The binder, a nanobody, covered a patch of exposed aromatic side chains on the β-strands of cold shock protein ScoF from Chlamydiota, along with the charged loops around it. All structures and binding effects described here were predicted by a model, and none is an experimental finding.

Target sequence: MFRQGIVKWYDPAKHFGFITEDGEGNEDLFFHKSNILTEDLALEKGQRVEFDVKKSEKGLEATDIKPLTE

Starting nanobody: QVKLEESGGGSVQTGGSLRLTCAASGRTSSIEAMGWFRQAPGKEREFVSGIYTDVDYTGYADSVKGRFTISRDNAKNTVDLQMNSLKPEDTAIYYCAAATEIGDIRYEGNYDYWGQGTQVTVSS

A model of the two together, with the target as the first chain:
């Protein structure tokens, strides 16, 4: 089961942003442009997405991010 | 190298205000974000607030939202933390930190440089 959320904010010039995950305790998840699976690498504020989460020494990060089709 | 110096700490009664300033010097052009962390006696150091250098995005711990405001002055290479409506629970040593790589500003492991800390004490 993939996780879902909404792009809270994304800066294409600095190549990072945050996703607000659906559900209770909605914490923002950091992501880097390199984890966006679409070829155009374009995400906009308010875009619904699906993703996985990677935990590392530097925190949680959203990975394998792609837009939900709507 | 980057050096960070905190100022503005002190003692205040509950409900009072303090303004902390962190001044960065050295290779400040390498800084991507700055943040404030705090450590109360007997507790782990925790995130308070953070701000990116070139992006209009700020972060706050839930415990300080609505009471604390972070701001930056790129000309002076400073970051300020305005702390209003202070509570005894805000008593801690406050540390300024700077990151040279883009990352989650809430995670202390992303910060490369740290100040020595400034004491904030809030009495009842």
């Amino acid at each position: 089961m993939f996780r879902q959320g909404i792009v809270k904010w994304y800066d294409p010039a600095k190549h990072f942003g945050f996703i607000t995950e659906d559900g209770e305790g909605n914490e923002d998840l950091f992501f880097h442009k390199s984890n966006i699976l679409t070829e155009d690498l374009a995400l906009e504020k308010g875009q619904r997405v699906e993703f996985d989460v990677k935990k590392s020494e530097k925190g949680l990060e959203a990975t394998d991010i792609k837009p939900l089709t709507e | 190298q980057v050096k960070l110096e905190e100022s503005g700490g002190g003692s205040v009664q509950t409900g009072g205000s303090l303004r902390l300033t962190c001044a960065a010097s050295g290779r400040t052009s390498s800084i991507e974000a700055m943040g404030w962390f705090r450590q109360a006696p007997g507790k782990e150091r925790e995130f308070v607030s953070g701000i990116y250098t070139d992006v209009d995005y700020t972060g706050y711990a839930d415990s300080v939202k609505g009471r604390f405001t972070i701001s930056r002055d790129n000309a002076k290479n400073t970051v300020d933390l305005q702390m209003n409506s202070l509570k005894p629970e805000d008593t801690a040593i406050y540390y300024c930190a700077a990151a040279t790589e883009i990352g989650d500003i809430r995670y202390e492991g992303n910060y490369d440089y740290w100040g020595q800390g400034t004491q904030v004490t809030v009495s009842s």

Residues are numbered sequentially along each chain, without an antibody numbering scheme, and belong to the binder unless marked as the target's. The target's Trp9, Phe16, Phe18 and Phe30 formed the aromatic patch, bordered by its Lys14, Asp28 and Lys58. Each candidate was made from the baseline, the best design up to that point, and compared with it.

## Candidate 1

Threonine took the place of Ile102, lysine of Arg106 and histidine of Asn110, all in the CDR3 loop. Ile102 had rested on the target's Phe16 and Phe30, while Arg106 and Asn110 hydrogen-bonded to the target backbone at Asp28 and Lys58, respectively.

Predicted binding was essentially unchanged, and the baseline stayed. Thr102 kept both rings, Lys106 kept its bond and added contact with target Glu27, and His110 made no lasting contact. Gains and losses may have cancelled.

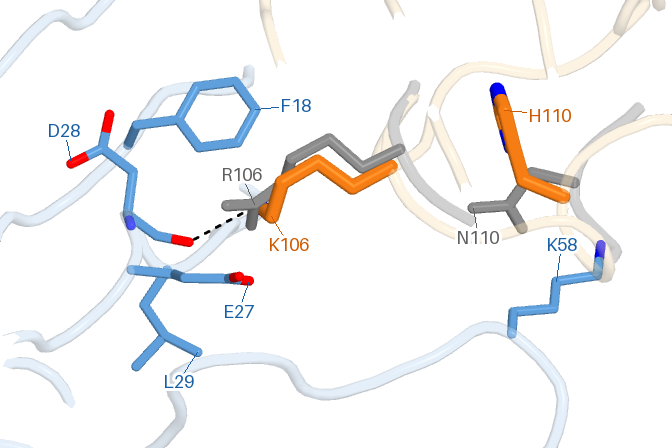
Lysine at 106 and histidine at 110 near target Glu27, Asp28 and Lys58, with old side chains gray, new ones orange and target residues blue. Each close-up shows one of several predicted models, with close polar atoms joined by dashes; the description keeps to bonds found in a majority of the models.

## Candidate 2

This candidate had isoleucine in place of Val55 in CDR2, which touched the target's Trp9, Lys14 and Phe16, and arginine in place of Tyr107 in CDR3, which lay against its Lys58 and Gly59.

It was expected to be a weaker binder and was dropped. The model could not place it reliably. A positive charge beside the target's lysine was one plausible cause.

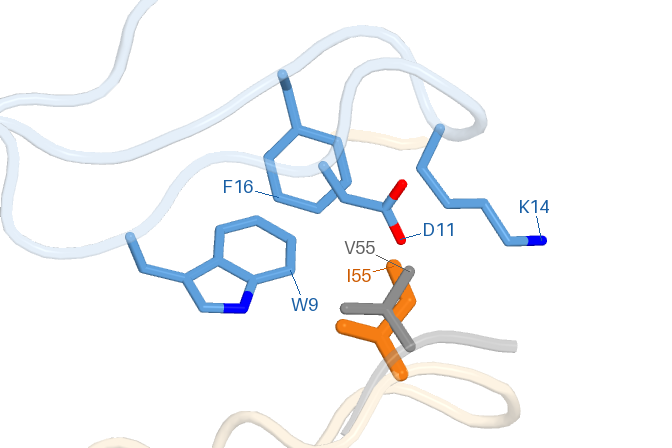
Isoleucine in place of Val55, with target Trp9, Asp11, Lys14 and Phe16.

## Candidate 3

Tryptophan went in place of Asp104, a CDR3 residue resting on the target's Phe30.

The modelled interface deteriorated, and Asp104 stayed. No dependable binding geometry emerged. Although aromatic surfaces often welcome another ring, this one may have been too bulky.

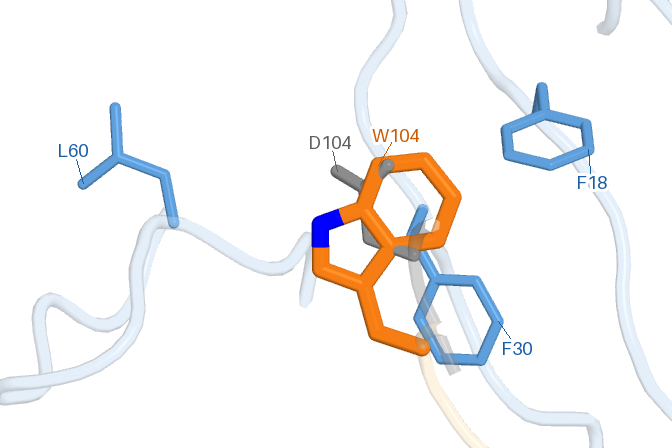
Tryptophan in place of Asp104, with target Phe18, Phe30 and Leu60.

## Candidate 4

Isoleucine in place of Val55, on the aromatic patch, now came with glycine in place of Tyr107, beside the target's Lys58 and Gly59.

The candidate was about as likely to bind, by the model, and the baseline stood. Ile55 kept valine's partners, whereas Gly107 only grazed the target. Hydrogen bonds formed to the target backbone at Glu57 and Leu60, while the one at Asp28 and Glu101's salt bridge to target Lys58 disappeared. With isoleucine tolerated here, arginine became the likelier problem in candidate 2.

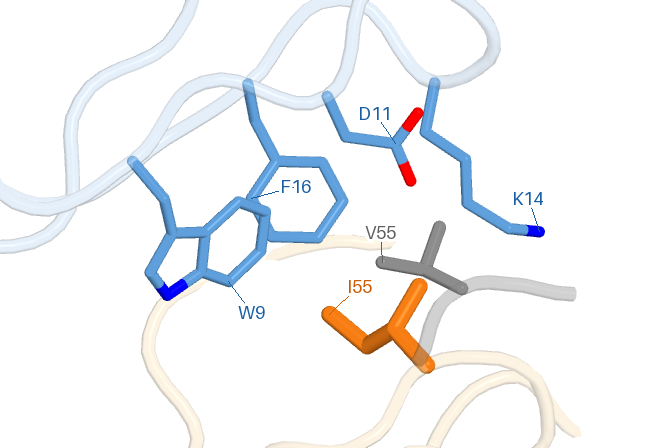
Isoleucine at position 55, beside target Trp9, Asp11, Lys14 and Phe16.

## Candidate 5

The mutations were phenylalanine in place of Ser29 in CDR1, proline in place of Ile102 and arginine in place of Glu108. Only Ile102 had steady target partners, Phe16 and Phe30.

Expected affinity hardly moved, and none was kept. Pro102 reached only Phe16, the other two stayed off the target, and Glu101's salt bridge was lost. The contacts did not explain why these losses cost so little.

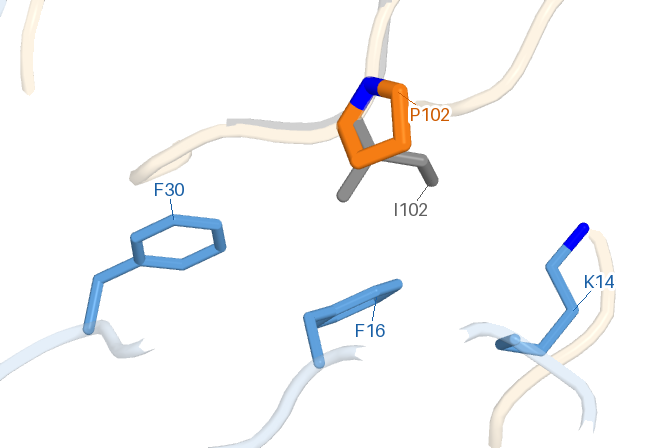
Proline in place of Ile102, with target Lys14, Phe16 and Phe30.

## Candidate 6

Tyrosine was put in place of Gly103, a CDR3 residue that just brushed the target's Phe30.

The design was predicted to bind better and became the baseline. Tyr103 lay against target Lys58, although Glu101's salt bridge to that lysine disappeared. A ring can pack along lysine's hydrocarbon stem, and replacing glycine may also have steadied the loop.

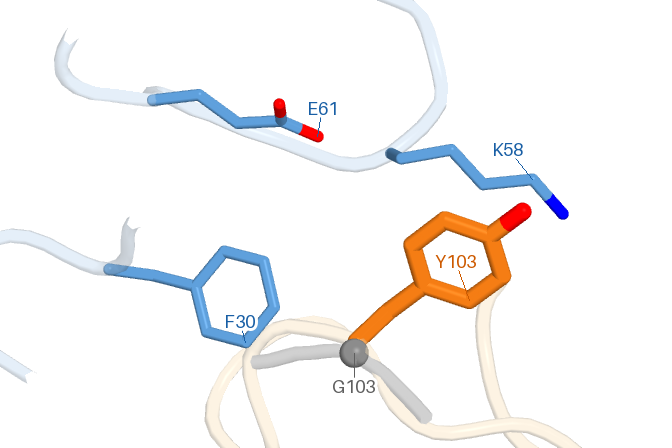
Tyrosine in place of Gly103, with target Phe30, Lys58 and Glu61.

## Candidate 7

Phenylalanine in place of Tyr52 was paired with arginine in place of Tyr107. Tyr52, in CDR2, had sat on the target's Phe16 and Phe18, and Tyr107 now touched only its Gly59.

The pair was expected to reduce affinity sharply and was discarded. With no trustworthy placement of the binder, the two effects could not be separated.

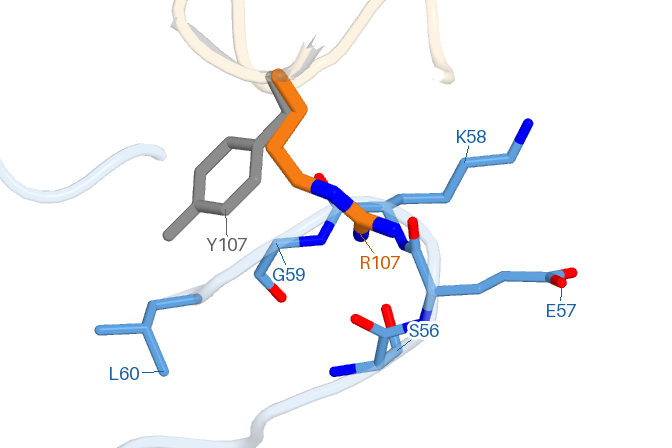
Arginine in place of Tyr107, overlaid on the earlier design's pose, with target Ser56 through Leu60.

## Candidate 8

Histidine stood in place of Arg106, which in this baseline made a salt bridge to target Glu27 as well as its bond to the Asp28 backbone.

The modelled interface held roughly level, so arginine remained. His106 leaned on target Phe18 instead, and Glu32 lost its salt bridge to target Lys14. Ring packing may have made up for the polar contacts.

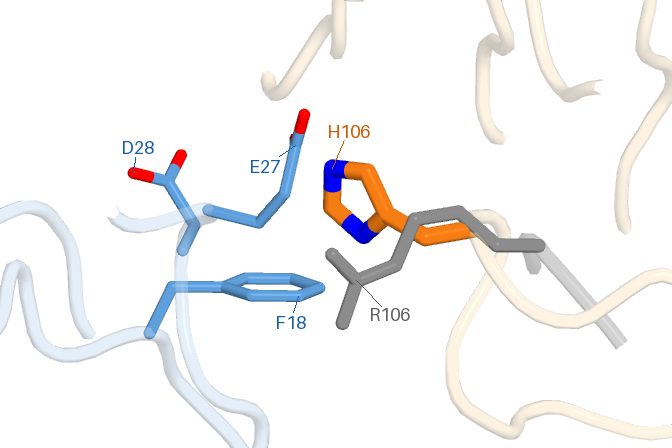
Histidine in place of Arg106, with target Phe18, Glu27 and Asp28.

## Candidate 9

Proline was tried alone in place of Ile102, which now touched the target's Lys14, Phe16 and Phe30.

This design was less likely to bind, by the model, and was set aside. Only the Phe16 contact survived, probably because proline's compact ring could not span the site. Candidate 5 had tolerated it, but on another baseline and with companion mutations.

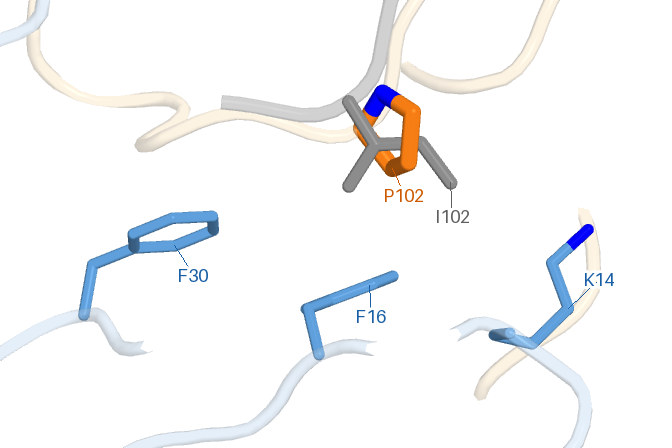
Proline at position 102, near target Lys14, Phe16 and Phe30.

## Candidate 10

Next came serine in place of Ile102, at the same spot between the target's lysine and two phenylalanines.

Predicted binding worsened, and isoleucine stayed. The model found no convincing arrangement. Small, polar serine presumably offered the rings too little hydrocarbon surface, lacking even the methyl group of the threonine in candidate 1.

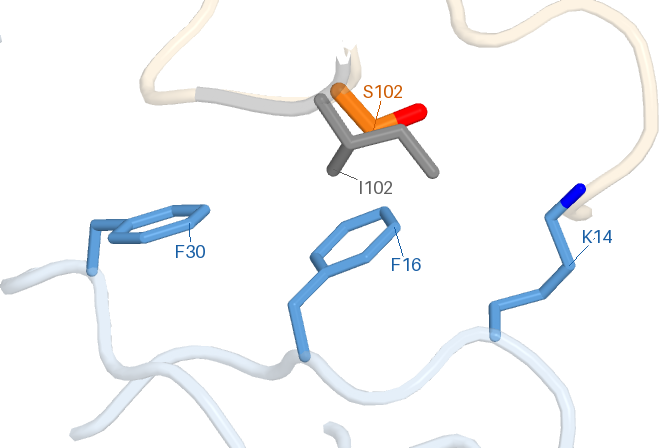
Serine in place of Ile102, with target Lys14, Phe16 and Phe30.

## Candidate 11

Phenylalanine alone went in place of Tyr52, removing just a hydroxyl from the ring on target Phe16 and Phe18.

A much weaker binder was expected, and the mutation was rejected. Its position on the target was uncertain. This change could by itself have accounted for candidate 7. The hydroxyl apparently mattered, though tyrosine's contacts included no hydrogen bond to the target that would explain why.

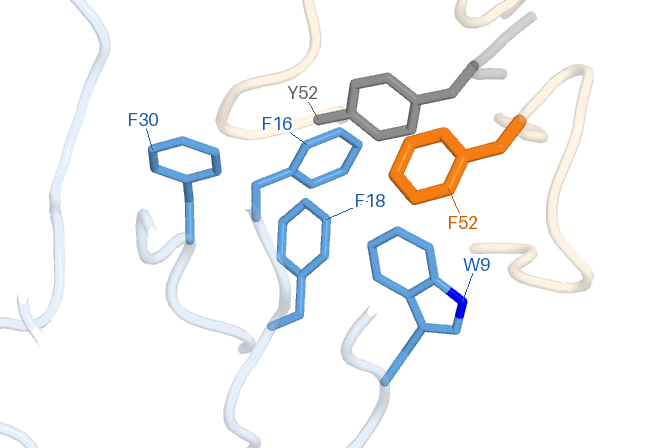
Phenylalanine in place of Tyr52, with target Trp9, Phe16, Phe18 and Phe30.

## Candidate 12

Methionine in place of Ile102 offered a different hydrophobic chain to the target's Lys14, Phe16 and Phe30.

It was predicted to bind worse, leaving the baseline intact. No reliable complex emerged. Hydrophobicity alone seemed insufficient, and the site may have preferred the branching near the backbone that isoleucine and threonine share.

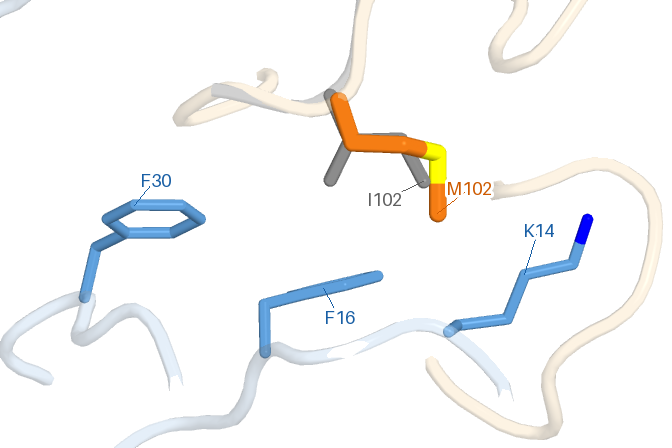
Methionine in place of Ile102, with target Lys14, Phe16 and Phe30.

## Candidate 13

This candidate carried phenylalanine in place of Tyr52, arginine in place of Tyr103 and glutamate in place of Asp104. The old residues had touched the target's Phe16 and Phe18, its Lys58 and its Phe30, respectively.

The modelled interface deteriorated badly, and nothing was kept. The binder could not be positioned with confidence. Since Phe52 alone had produced a large predicted loss, little could be inferred about the other two.

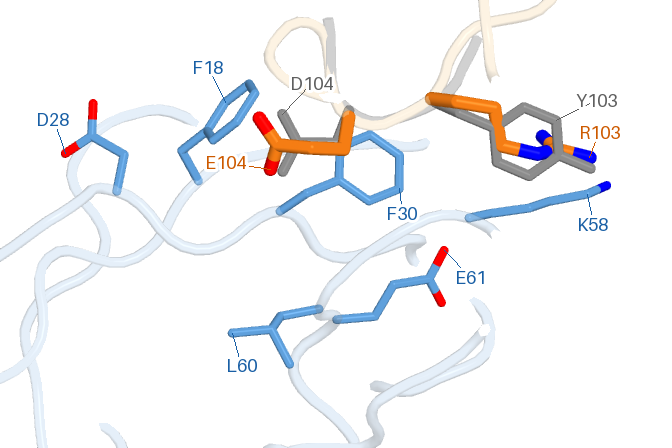
Arginine at 103 and glutamate at 104, with target Phe18, Asp28, Phe30, Lys58 and Leu60.

## Candidate 14

Valine was placed at position 57 in CDR2, in place of a tyrosine that touched the target's Trp9 and Phe18 and hydrogen-bonded to its Asp28.

The mutation was expected to reduce affinity and was not retained. Val57 reached only Phe18. CDR3 gained contacts, but Tyr52 left target Phe16, Val55 left target Asp11, and Glu32's salt bridge broke. Valine was probably too short to reach Trp9 and hold CDR2 in position.

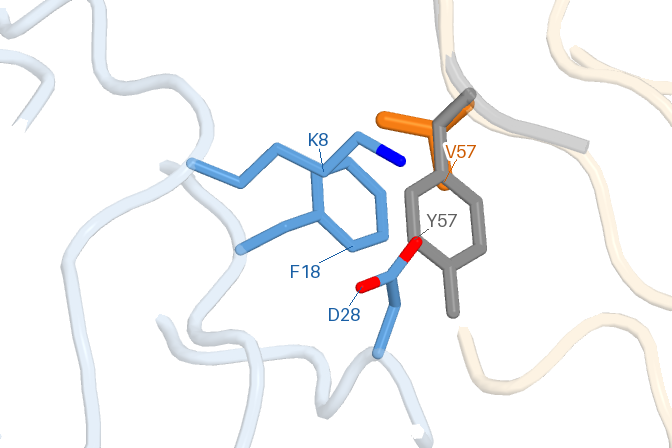
Valine in place of Tyr57, with the old binder overlaid on the new pose, near target Lys8, Phe18 and Asp28.

## Candidate 15

Lysine in place of Arg106 came with serine in place of Gly109, both in CDR3. The arginine had engaged the target's Glu27 and Asp28, while the glycine had no steady partner.

The design was expected to be a much stronger binder and became the baseline. Lys106 kept the Asp28 backbone bond and touched Glu27 without a salt bridge. Ser109 added a hydrogen bond to the backbone of target Glu57, plausibly anchoring the loop, but neither mutation was tested alone.

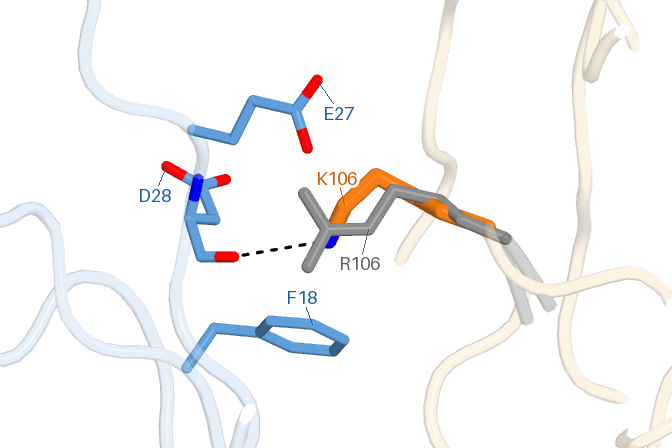
Lysine in place of Arg106, with target Phe18, Glu27 and Asp28.

## Candidate 16

Asparagine went in place of Asp104, which by now touched both Phe18 and Phe30 of the target.

By the model, the candidate was far less likely to bind, so aspartate remained. Asn104 kept only Phe30, and Lys106 lost contact with target Glu27. As the two side chains are similar in size, the negative charge may have helped organize the loop, although it made no salt bridge to the target.

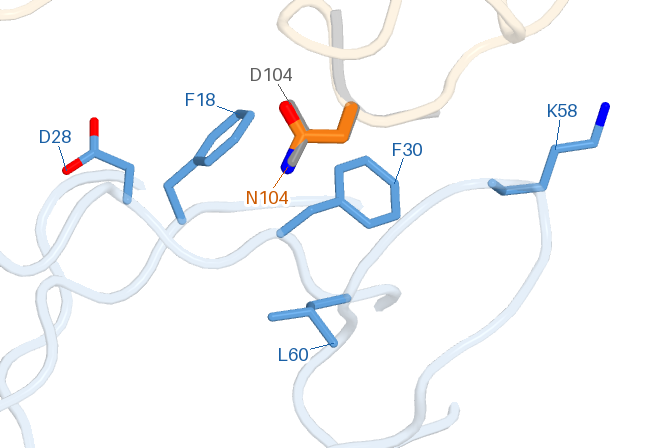
Asparagine in place of Asp104, with target Phe18, Asp28, Phe30, Lys58 and Leu60.

## Candidate 17

Tryptophan was introduced in place of Tyr107, which lay against the target's Gly59.

Binding was predicted to be much worse, and tyrosine stayed. Trp107 touched both Lys58 and Gly59, so the contacts did not account for the loss. With glycine tolerated earlier and arginine suspect, longer or bulkier side chains may have fitted poorly here.

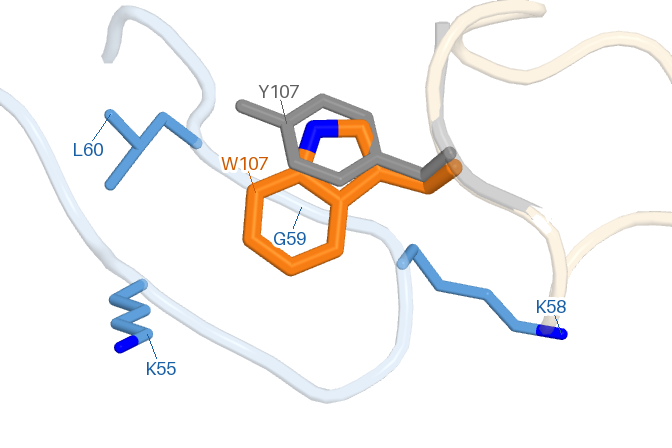
Tryptophan in place of Tyr107, with target Lys55, Lys58, Gly59 and Leu60.

## Candidate 18

The mutations were valine in place of Met34 in CDR1, arginine in place of Tyr57 and methionine in place of Ala99 in CDR3. Only Tyr57 had steadily contacted the target, at Trp9, Phe18 and Asp28.

The modelled interface improved, and all three were kept. Arg57 touched only Trp9, a contact valine had lacked, and Tyr52 took over from Val55 against that tryptophan. Arginine's flat, charged tip suits an aromatic ring, but Val34 and Met99, though off the target, could have contributed by reshaping the loops.

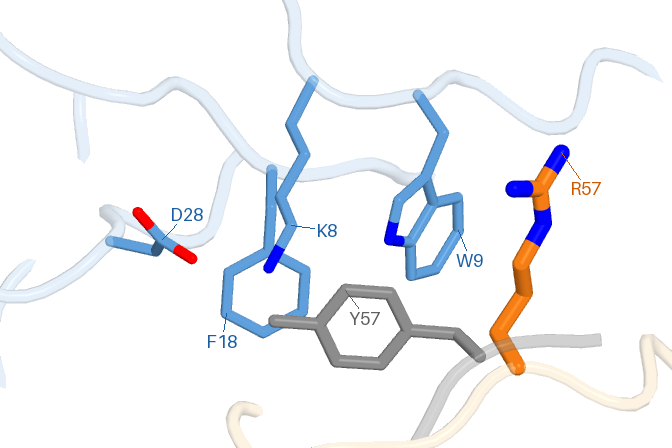
Arginine in place of Tyr57, with target Lys8, Trp9, Phe18 and Asp28.

## The resulting design

Candidate 18 was the best overall, carrying Val34, Arg57, Met99, Tyr103, Lys106 and Ser109. It was predicted to bind far better than the starting nanobody, with moderate confidence in its modelled interface.

Final sequence: QVKLEESGGGSVQTGGSLRLTCAASGRTSSIEAVGWFRQAPGKEREFVSGIYTDVDRTGYADSVKGRFTISRDNAKNTVDLQMNSLKPEDTAIYYCAAMTEIYDIKYESNYDYWGQGTQVTVSS

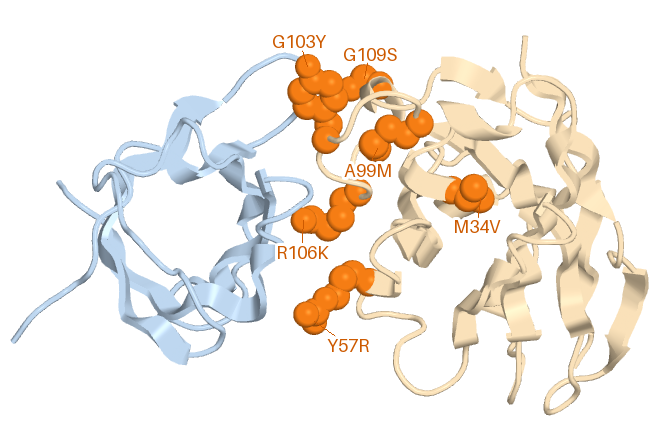
The final complex, with the target pale blue, the binder pale orange and side chains that differ from the start as orange spheres.

On the target's aromatic patch, the predictions favored tyrosine at 52, branched hydrophobic residues at 55 and 102, aspartate at 104, and a side chain at 57 long enough to reach target Trp9. At the rim, they favored tyrosine at 103 against target Lys58 and, as a pair, Lys106 and Ser109 bonding to the target backbone. Glu32 and Asp54 retained salt bridges to target Lys14, and Asn110 its bond to the Lys58 backbone, though none was tested alone.

The predictions argued against phenylalanine at 52, valine at 57, proline, serine or methionine at 102, asparagine or tryptophan at 104, and tryptophan or probably arginine at 107. They favored preserving the fit over the target's rings, where even conservative mutations could be costly, while adding contacts along the neighboring loops.